Student: The target is a DUF2461 domain-containing protein from Nocardioidaceae: MDNTKSFWEAHKQVWTDAVKTPMTALTDALAEEFGTPKVFRPYRDVRFAKDKTPYKTHQGAFVAAGPSCGWYVEISARGVRTGGGFYEASGANLARVRESIANEATGKQLQAILAKLEKAGFEIGGETLKTAPRGYDAAHPRIALLRHKSITVGHPIGFDKVIHTPALLDVVRKDWRALKPLVEWVSDRLD

The starting minibinder is: GDEEEISKEEIIAEFKIYINSFFILLSIFPKSSDKSLFPKLKASFKDLIEFFKKFGGGEFKELNDLFSEAAEAYEEFLKRKRR

In silico complex, binder last:
Amino acid sequence: MDNTKSFWEAHKQVWTDAVKTPMTALTDALAEEFGTPKVFRPYRDVRFAKDKTPYKTHQGAFVAAGPSCGWYVEISARGVRTGGGFYEASGANLARVRESIANEATGKQLQAILAKLEKAGFEIGGETLKTAPRGYDAAHPRIALLRHKSITVGHPIGFDKVIHTPALLDVVRKDWRALKPLVEWVSDRLD
Amino acid sequence: GDEEEISKEEIIAEFKIYINSFFILLSIFPKSSDKSLFPKLKASFKDLIEFFKKFGGGEFKELNDLFSEAAEAYEEFLKRKRR
């Protein structure tokens, strides 16, 4: 058994094509409905990382709906994960999102969107502040959302039988359609 | 020397990524008019075979089960494609 780093380094290009090509095909199949994909590189520098597994942690792709938002899909040893939402943005765009979260009508709309996604099995996450953002009252009814610097909503489809069937494309499409109200809510607030 | 042996867990994790990649292509091909996908699907399955030959066998029974699942799916696909 040739189980060495030297084997993996020597087959880097074959590995890259084998992992990147299926992701490209998946996102190309969705592009007419959702937009042009960006397929991420499948390797990273691990010289000083705790995880010394080079070129192998995941393969992801993203479809932008605006400067800081869109849809996401990835493959890893854990299976397939779909997602979408709002990621790190300029201070101006974050401020616009926060203004809409604080507003009664648009803020409640976002709450309802996120509640529906959570009920459907999506996980609500993202980077948050520990305290209220500057300019907002810690007692604000939507303070938990206001603390977010990103809103990432994901569905770990996992490594179950459905991803090993011809239905996988349809499952990803269904998830991205379910995420569309969130992605549109965010994109409507961005320049 | 400088070469580190890759753990059993890492081998299994990498094979799962190959498996998931193969099934992505398998799920797309019947729904796509892109004829270049068939050579890519064939290449993906050949990559599974090469990986399995390198690391499969007795001690890696999880790899055997995963490979058997992929091989069965590929054989079924080939039968349907010929029709």

Tutor: All structures and binding effects here are computed, not measured, and may be mistaken.

Student: What does Glu10Ser + Ile28Arg do to the binder?

Tutor: It is predicted to bind worse. Both mutations lie in the first helix, but neither this variant nor the start docks reliably, so contacts cannot say why.

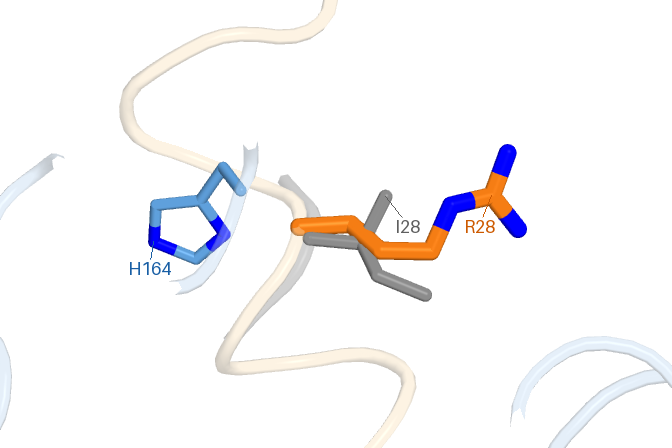
Ile28Arg near target His164, with the old binder overlaid on the new pose (old side chain gray, new orange, target residues blue). Here and below, any dashes link polar atoms that lie close in one sampled model; the discussion ignores those that don't recur across predictions.

Student: And Glu4Gln + Ile24Trp?

Tutor: Predicted binding is worse. A loop loses a charge and the first helix gains a bulky ring, with placement still uncertain.

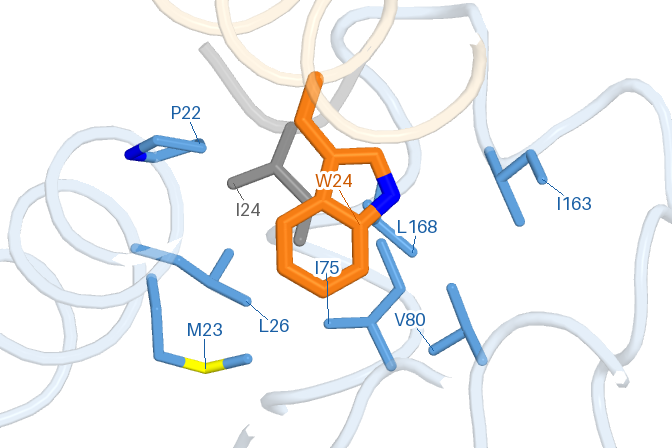
Ile24Trp with target Pro22, Met23, Leu26 and Ile75.

Student: What about Lys16Trp + Leu25Phe?

Tutor: With these two aromatics on the first helix, the design is predicted to bind worse. There is no dependable pose to interpret.

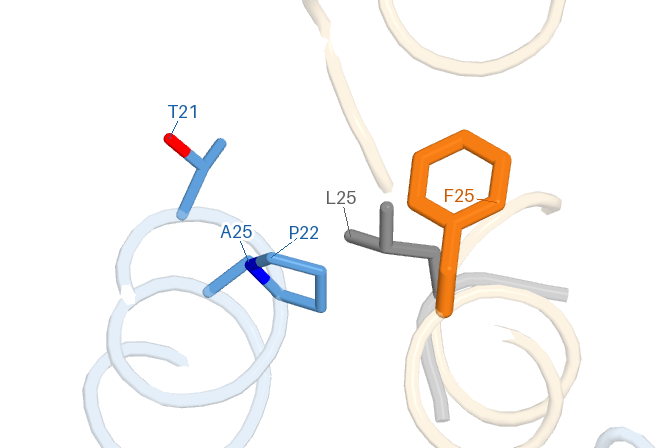
Leu25Phe beside target Thr21, Pro22 and Ala25.

Student: Tyr18Phe + Phe60Arg?

Tutor: Worse, by prediction. The first helix loses a hydroxyl and a loop trades a ring for a charge, while docking stays unresolved.

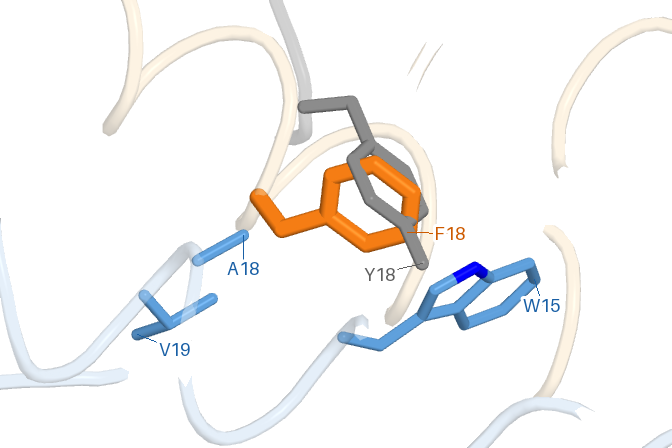
Tyr18Phe with target Trp15, Ala18 and Val19.

Student: How does Glu3Ser + Glu69Ser fare?

Tutor: Predicted binding is about the same. Removing these acids, from a loop and the third helix, yields no clear pose, so the start remains the current lead.

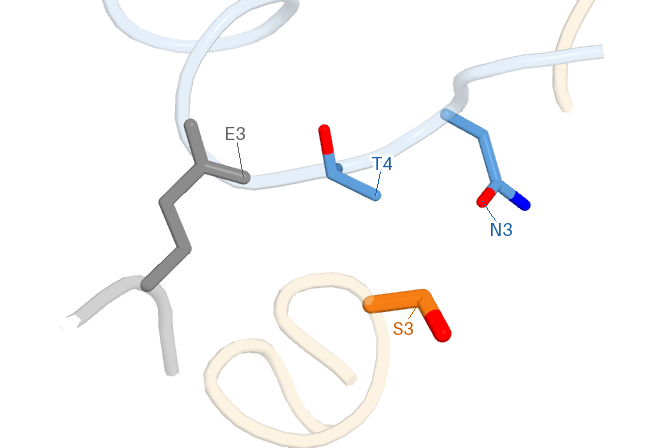
Glu3Ser near target Asn3 and Thr4, with the old binder overlaid on the new pose.

Student: And Ser21His + Phe55Leu?

Tutor: That pair is predicted to bind worse. A first-helix side chain grows and a second-helix one shrinks, with no trustworthy contacts to examine.

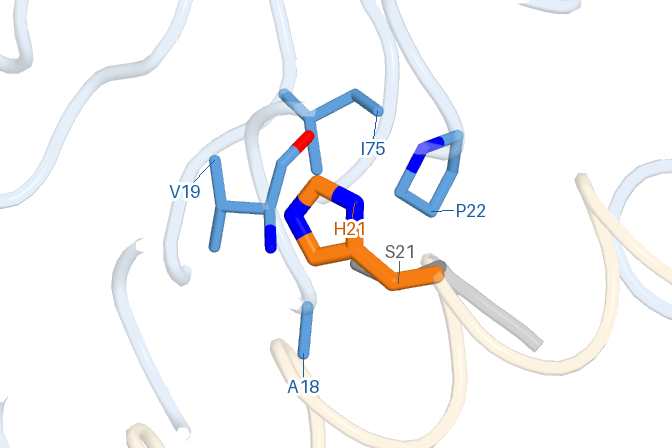
Ser21His with target Ala18, Val19, Pro22 and Ile75.

Student: Tyr18Phe + Ile28Val?

Tutor: Trimming these first-helix residues gives worse predicted binding and no settled pose. Tyr18Phe has now been in two losing pairs, but never alone.

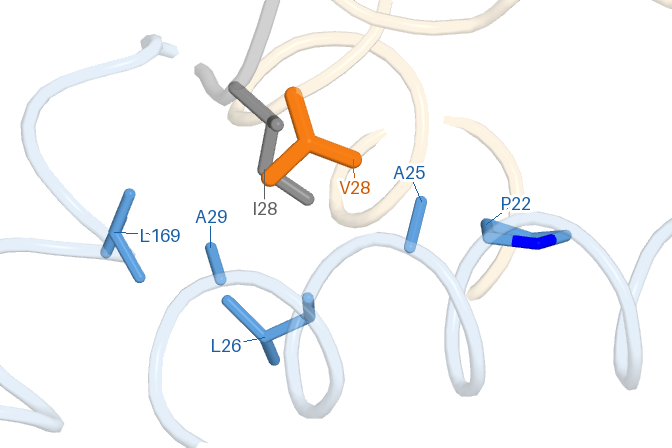
Ile28Val with target Ala25, Leu26, Ala29 and Leu169.

Student: What of Glu14Leu + Ser21Phe?

Tutor: The prediction is worse binding. The first helix becomes more hydrophobic without finding a definite place on the target.

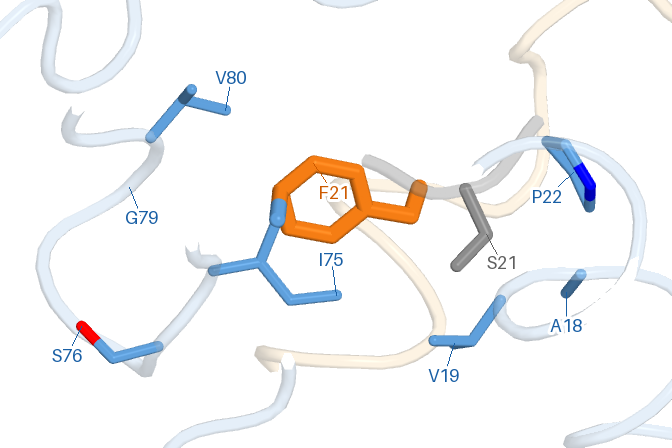
Ser21Phe with target Ala18, Val19, Pro22 and Ile75.

Student: And Ser21Gly + Ile24Met?

Tutor: This is predicted to bind far better and becomes the current lead. A credible pose appears, with binder Met24 nestled against target Pro22, Met23, Leu26, Ile75 and Leu168, and binder Gly21 grazing target Ala18, Pro22 and Ile75. Flexible methionine may fit that hydrophobic patch better than branched isoleucine or bulky tryptophan. Glycine may let the helix approach closely, consistent with the losses involving histidine and phenylalanine there. Their separate contributions are unknown.

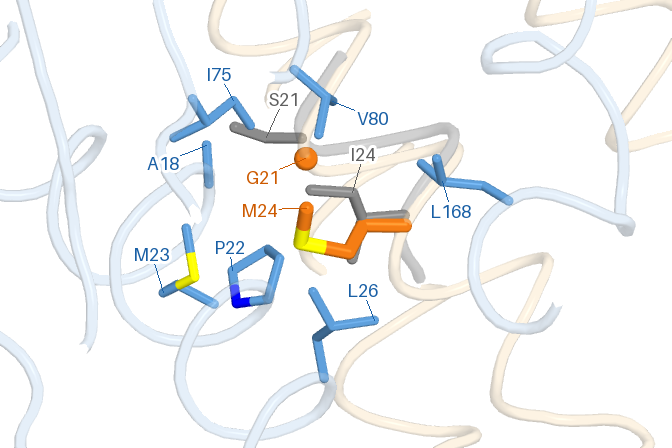
Ser21Gly + Ile24Met with target Ala18, Pro22, Met23, Leu26, Ile75 and Leu168.

Student: What does Glu4Ala + Ile28Met do to that design?

Tutor: Predicted binding hardly changes, so neither is kept. Binder Met28 retains isoleucine's contacts with target Ala25, Leu26 and Leu169 and adds Ala29, while binder Ala4 newly brushes target Asn3 and Thr4. Either sizeable hydrophobic residue seems acceptable at 28.

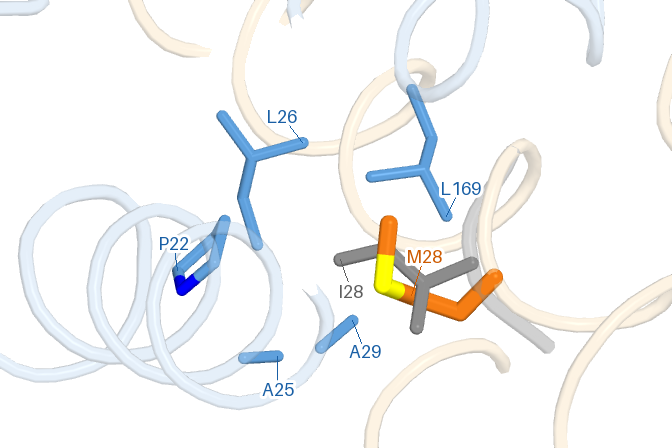
Ile28Met with target Ala25, Leu26, Ala29 and Leu169.

Student: Glu5Thr + Glu10Asn?

Tutor: It is predicted to bind worse. Binder loop position 5 shifts its faint contact from target Thr4 to Asp51. Binder Asn10 rests on target Thr53, which glutamate only skimmed, and binder Glu14 gains contact with target Tyr55. These additions do not explain the loss.

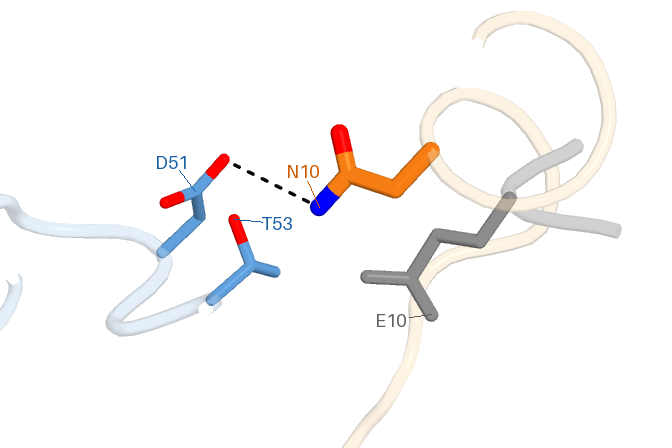
Glu10Asn near target Asp51 and Thr53.

Student: How about Lys16Val + Met24Arg?

Tutor: Predicted binding is far worse, and the pose becomes unreliable. Binder Lys16 lay against target Ala77 and Phe159, which valine may be too short to reach. Arginine would put a charge into Met24's hydrophobic patch, a plausible cause, though not an isolated one.

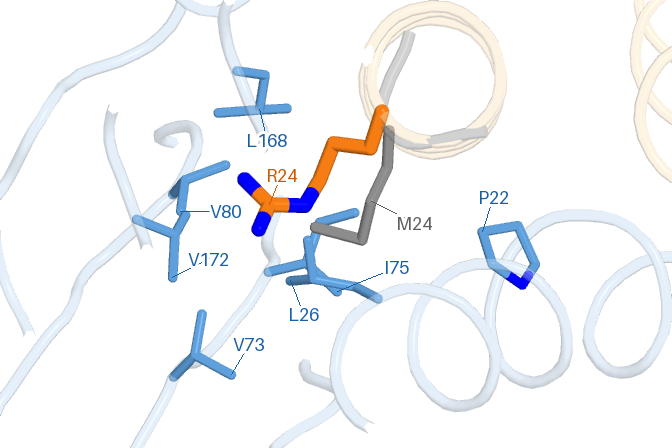
Met24Arg overlaid on the earlier design's pose, with target Pro22, Leu26, Ile75 and Leu168.

Student: And Asp47Lys + Lys54Ala?

Tutor: These second-helix mutations are predicted to bind worse. Binder position 47 still touches target Val14 and no longer sets an acid beside target Asp17. Binder Ala54 picks up a glancing contact with target Met1, and binder Tyr18 gains target Trp15. That all sounds helpful, so the loss is unexplained.

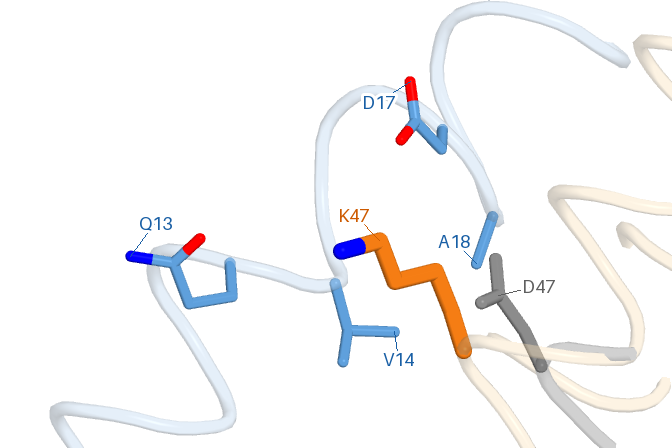
Asp47Lys with target Val14, Asp17 and Ala18.

Student: Glu10Asp + Phe23Tyr?

Tutor: The pair is predicted to bind better, making it the current lead. Binder Tyr23 keeps phenylalanine's contact with target His164 and adds Thr165, a polar neighbour that may suit a hydroxyl-bearing ring. Binder Asp10 drops the light touch on target Thr53. Elsewhere, binder Lys31 leaves target Leu169, and binder Glu69 loses its packing and hydrogen bond with target His164. The gain comes despite these losses and cannot be assigned to one mutation.

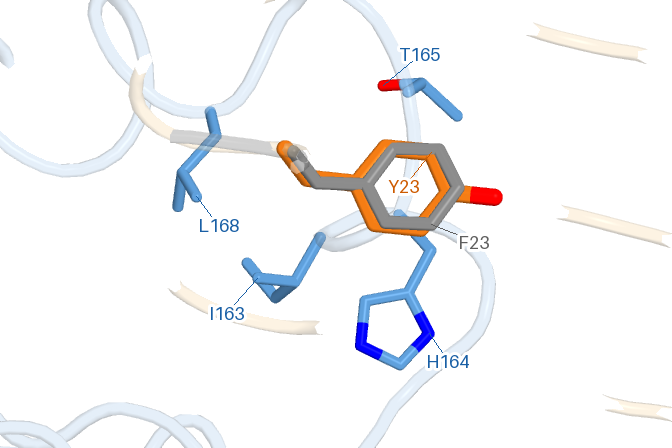
Phe23Tyr with target Ile163, His164, Thr165 and Leu168.

Student: What happens with Leu25Glu + Ser27Phe?

Tutor: Far worse binding is predicted, with no convincing pose left. Binder Leu25 covered target Pro22, a poor partner for a charge. Binder Ser27 fitted against target Pro166, Leu168 and Leu169, hydrogen-bonding to the Leu169 backbone. Phenylalanine cannot make that side-chain bond and probably crowds the site. Either mutation could be responsible.

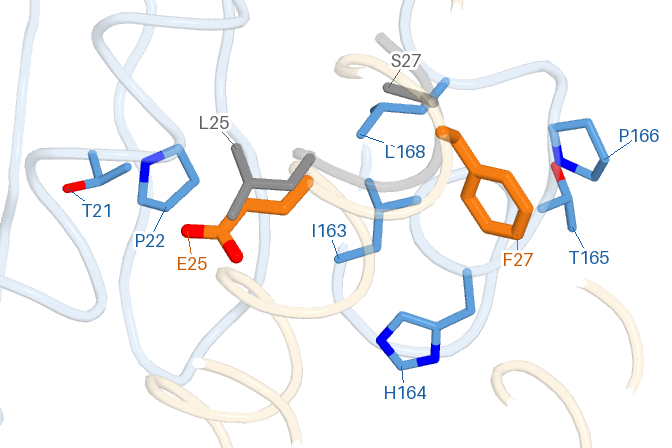
Leu25Glu + Ser27Phe with target Pro22, Pro166 and Leu168.

Student: Lys16Arg + Pro39Glu?

Tutor: This step is predicted to bind better, and both mutations enter the current lead. Binder Arg16 preserves lysine's packing on target Ala77 and Phe159 and adds a hydrogen bond to the Ala77 backbone. A long hydrogen-bond donor seems to suit this spot. Binder position 39 has no lasting target contact before or after, but losing proline might steady the second helix, so arginine cannot take sole credit.

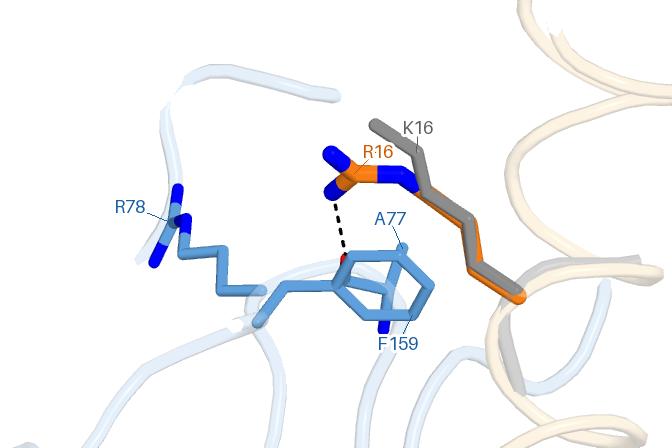
Lys16Arg with target Ala77, Arg78 and Phe159.

Student: And Asp2Asn + Ala13Ser?

Tutor: Predicted binding stays level, and neither is adopted. Binder loop position 2 makes no steady target contact either way, and binder Ser13 just skims target Ala77, as alanine did.

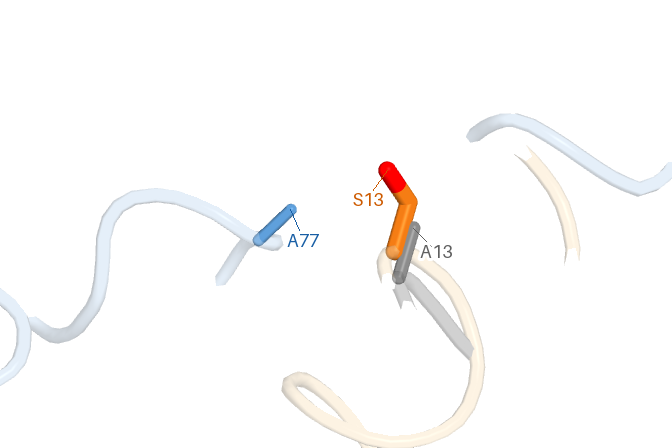
Ala13Ser beside target Ala77.

Student: Which design is best overall?

Tutor: The one carrying Glu10Asp + Lys16Arg + Ser21Gly + Phe23Tyr + Ile24Met + Pro39Glu, predicted to bind far better than the start, with a confidently modelled interface: GDEEEISKEDIIAEFRIYINGFYMLLSIFPKSSDKSLFEKLKASFKDLIEFFKKFGGGEFKELNDLFSEAAEAYEEFLKRKRR

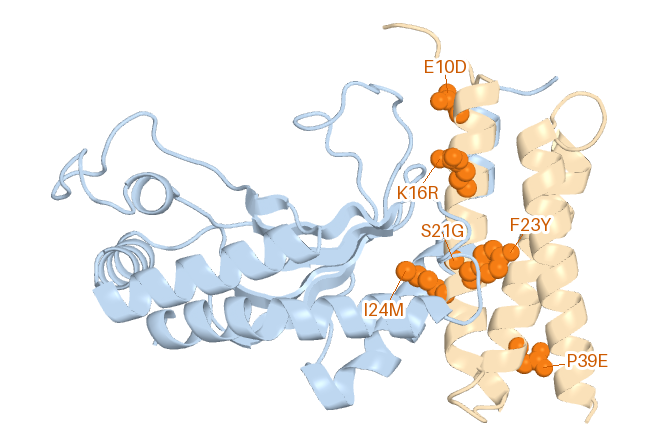
The final complex, with the target pale blue, the binder pale orange and side chains differing from the start as orange spheres.

Student: So what does this target want from a binder?

Tutor: The predictions favor a first helix laid along the hydrophobic surface around target Pro22, Leu26, Ile75 and Leu168. On the binder, that means flexible, nonpolar Met24 at the centre, tiny Gly21 beside it, and hydrophobic side chains at 25 and 28. Binder Ile17 and Tyr18 extend the packing to target Val19.

Around this core, they favor hydrogen bonds: binder Arg16 to the backbone of target Ala77, small Ser27 to that of target Leu169, and Asn20 to target His164 and the Ser76 backbone. Binder Tyr23 supplies a ring against target His164 and Thr165, and binder Lys31 forms a salt bridge with target Asp170. Binder positions 17, 20 and 31 were never varied, so their roles rest on the structure alone.

The predictions argue against bulky rings at binder positions 21, 24 and 27, charges at 24 and 25, and valine or tryptophan at 16. Since every mutation came with a partner, these preferences remain inferences.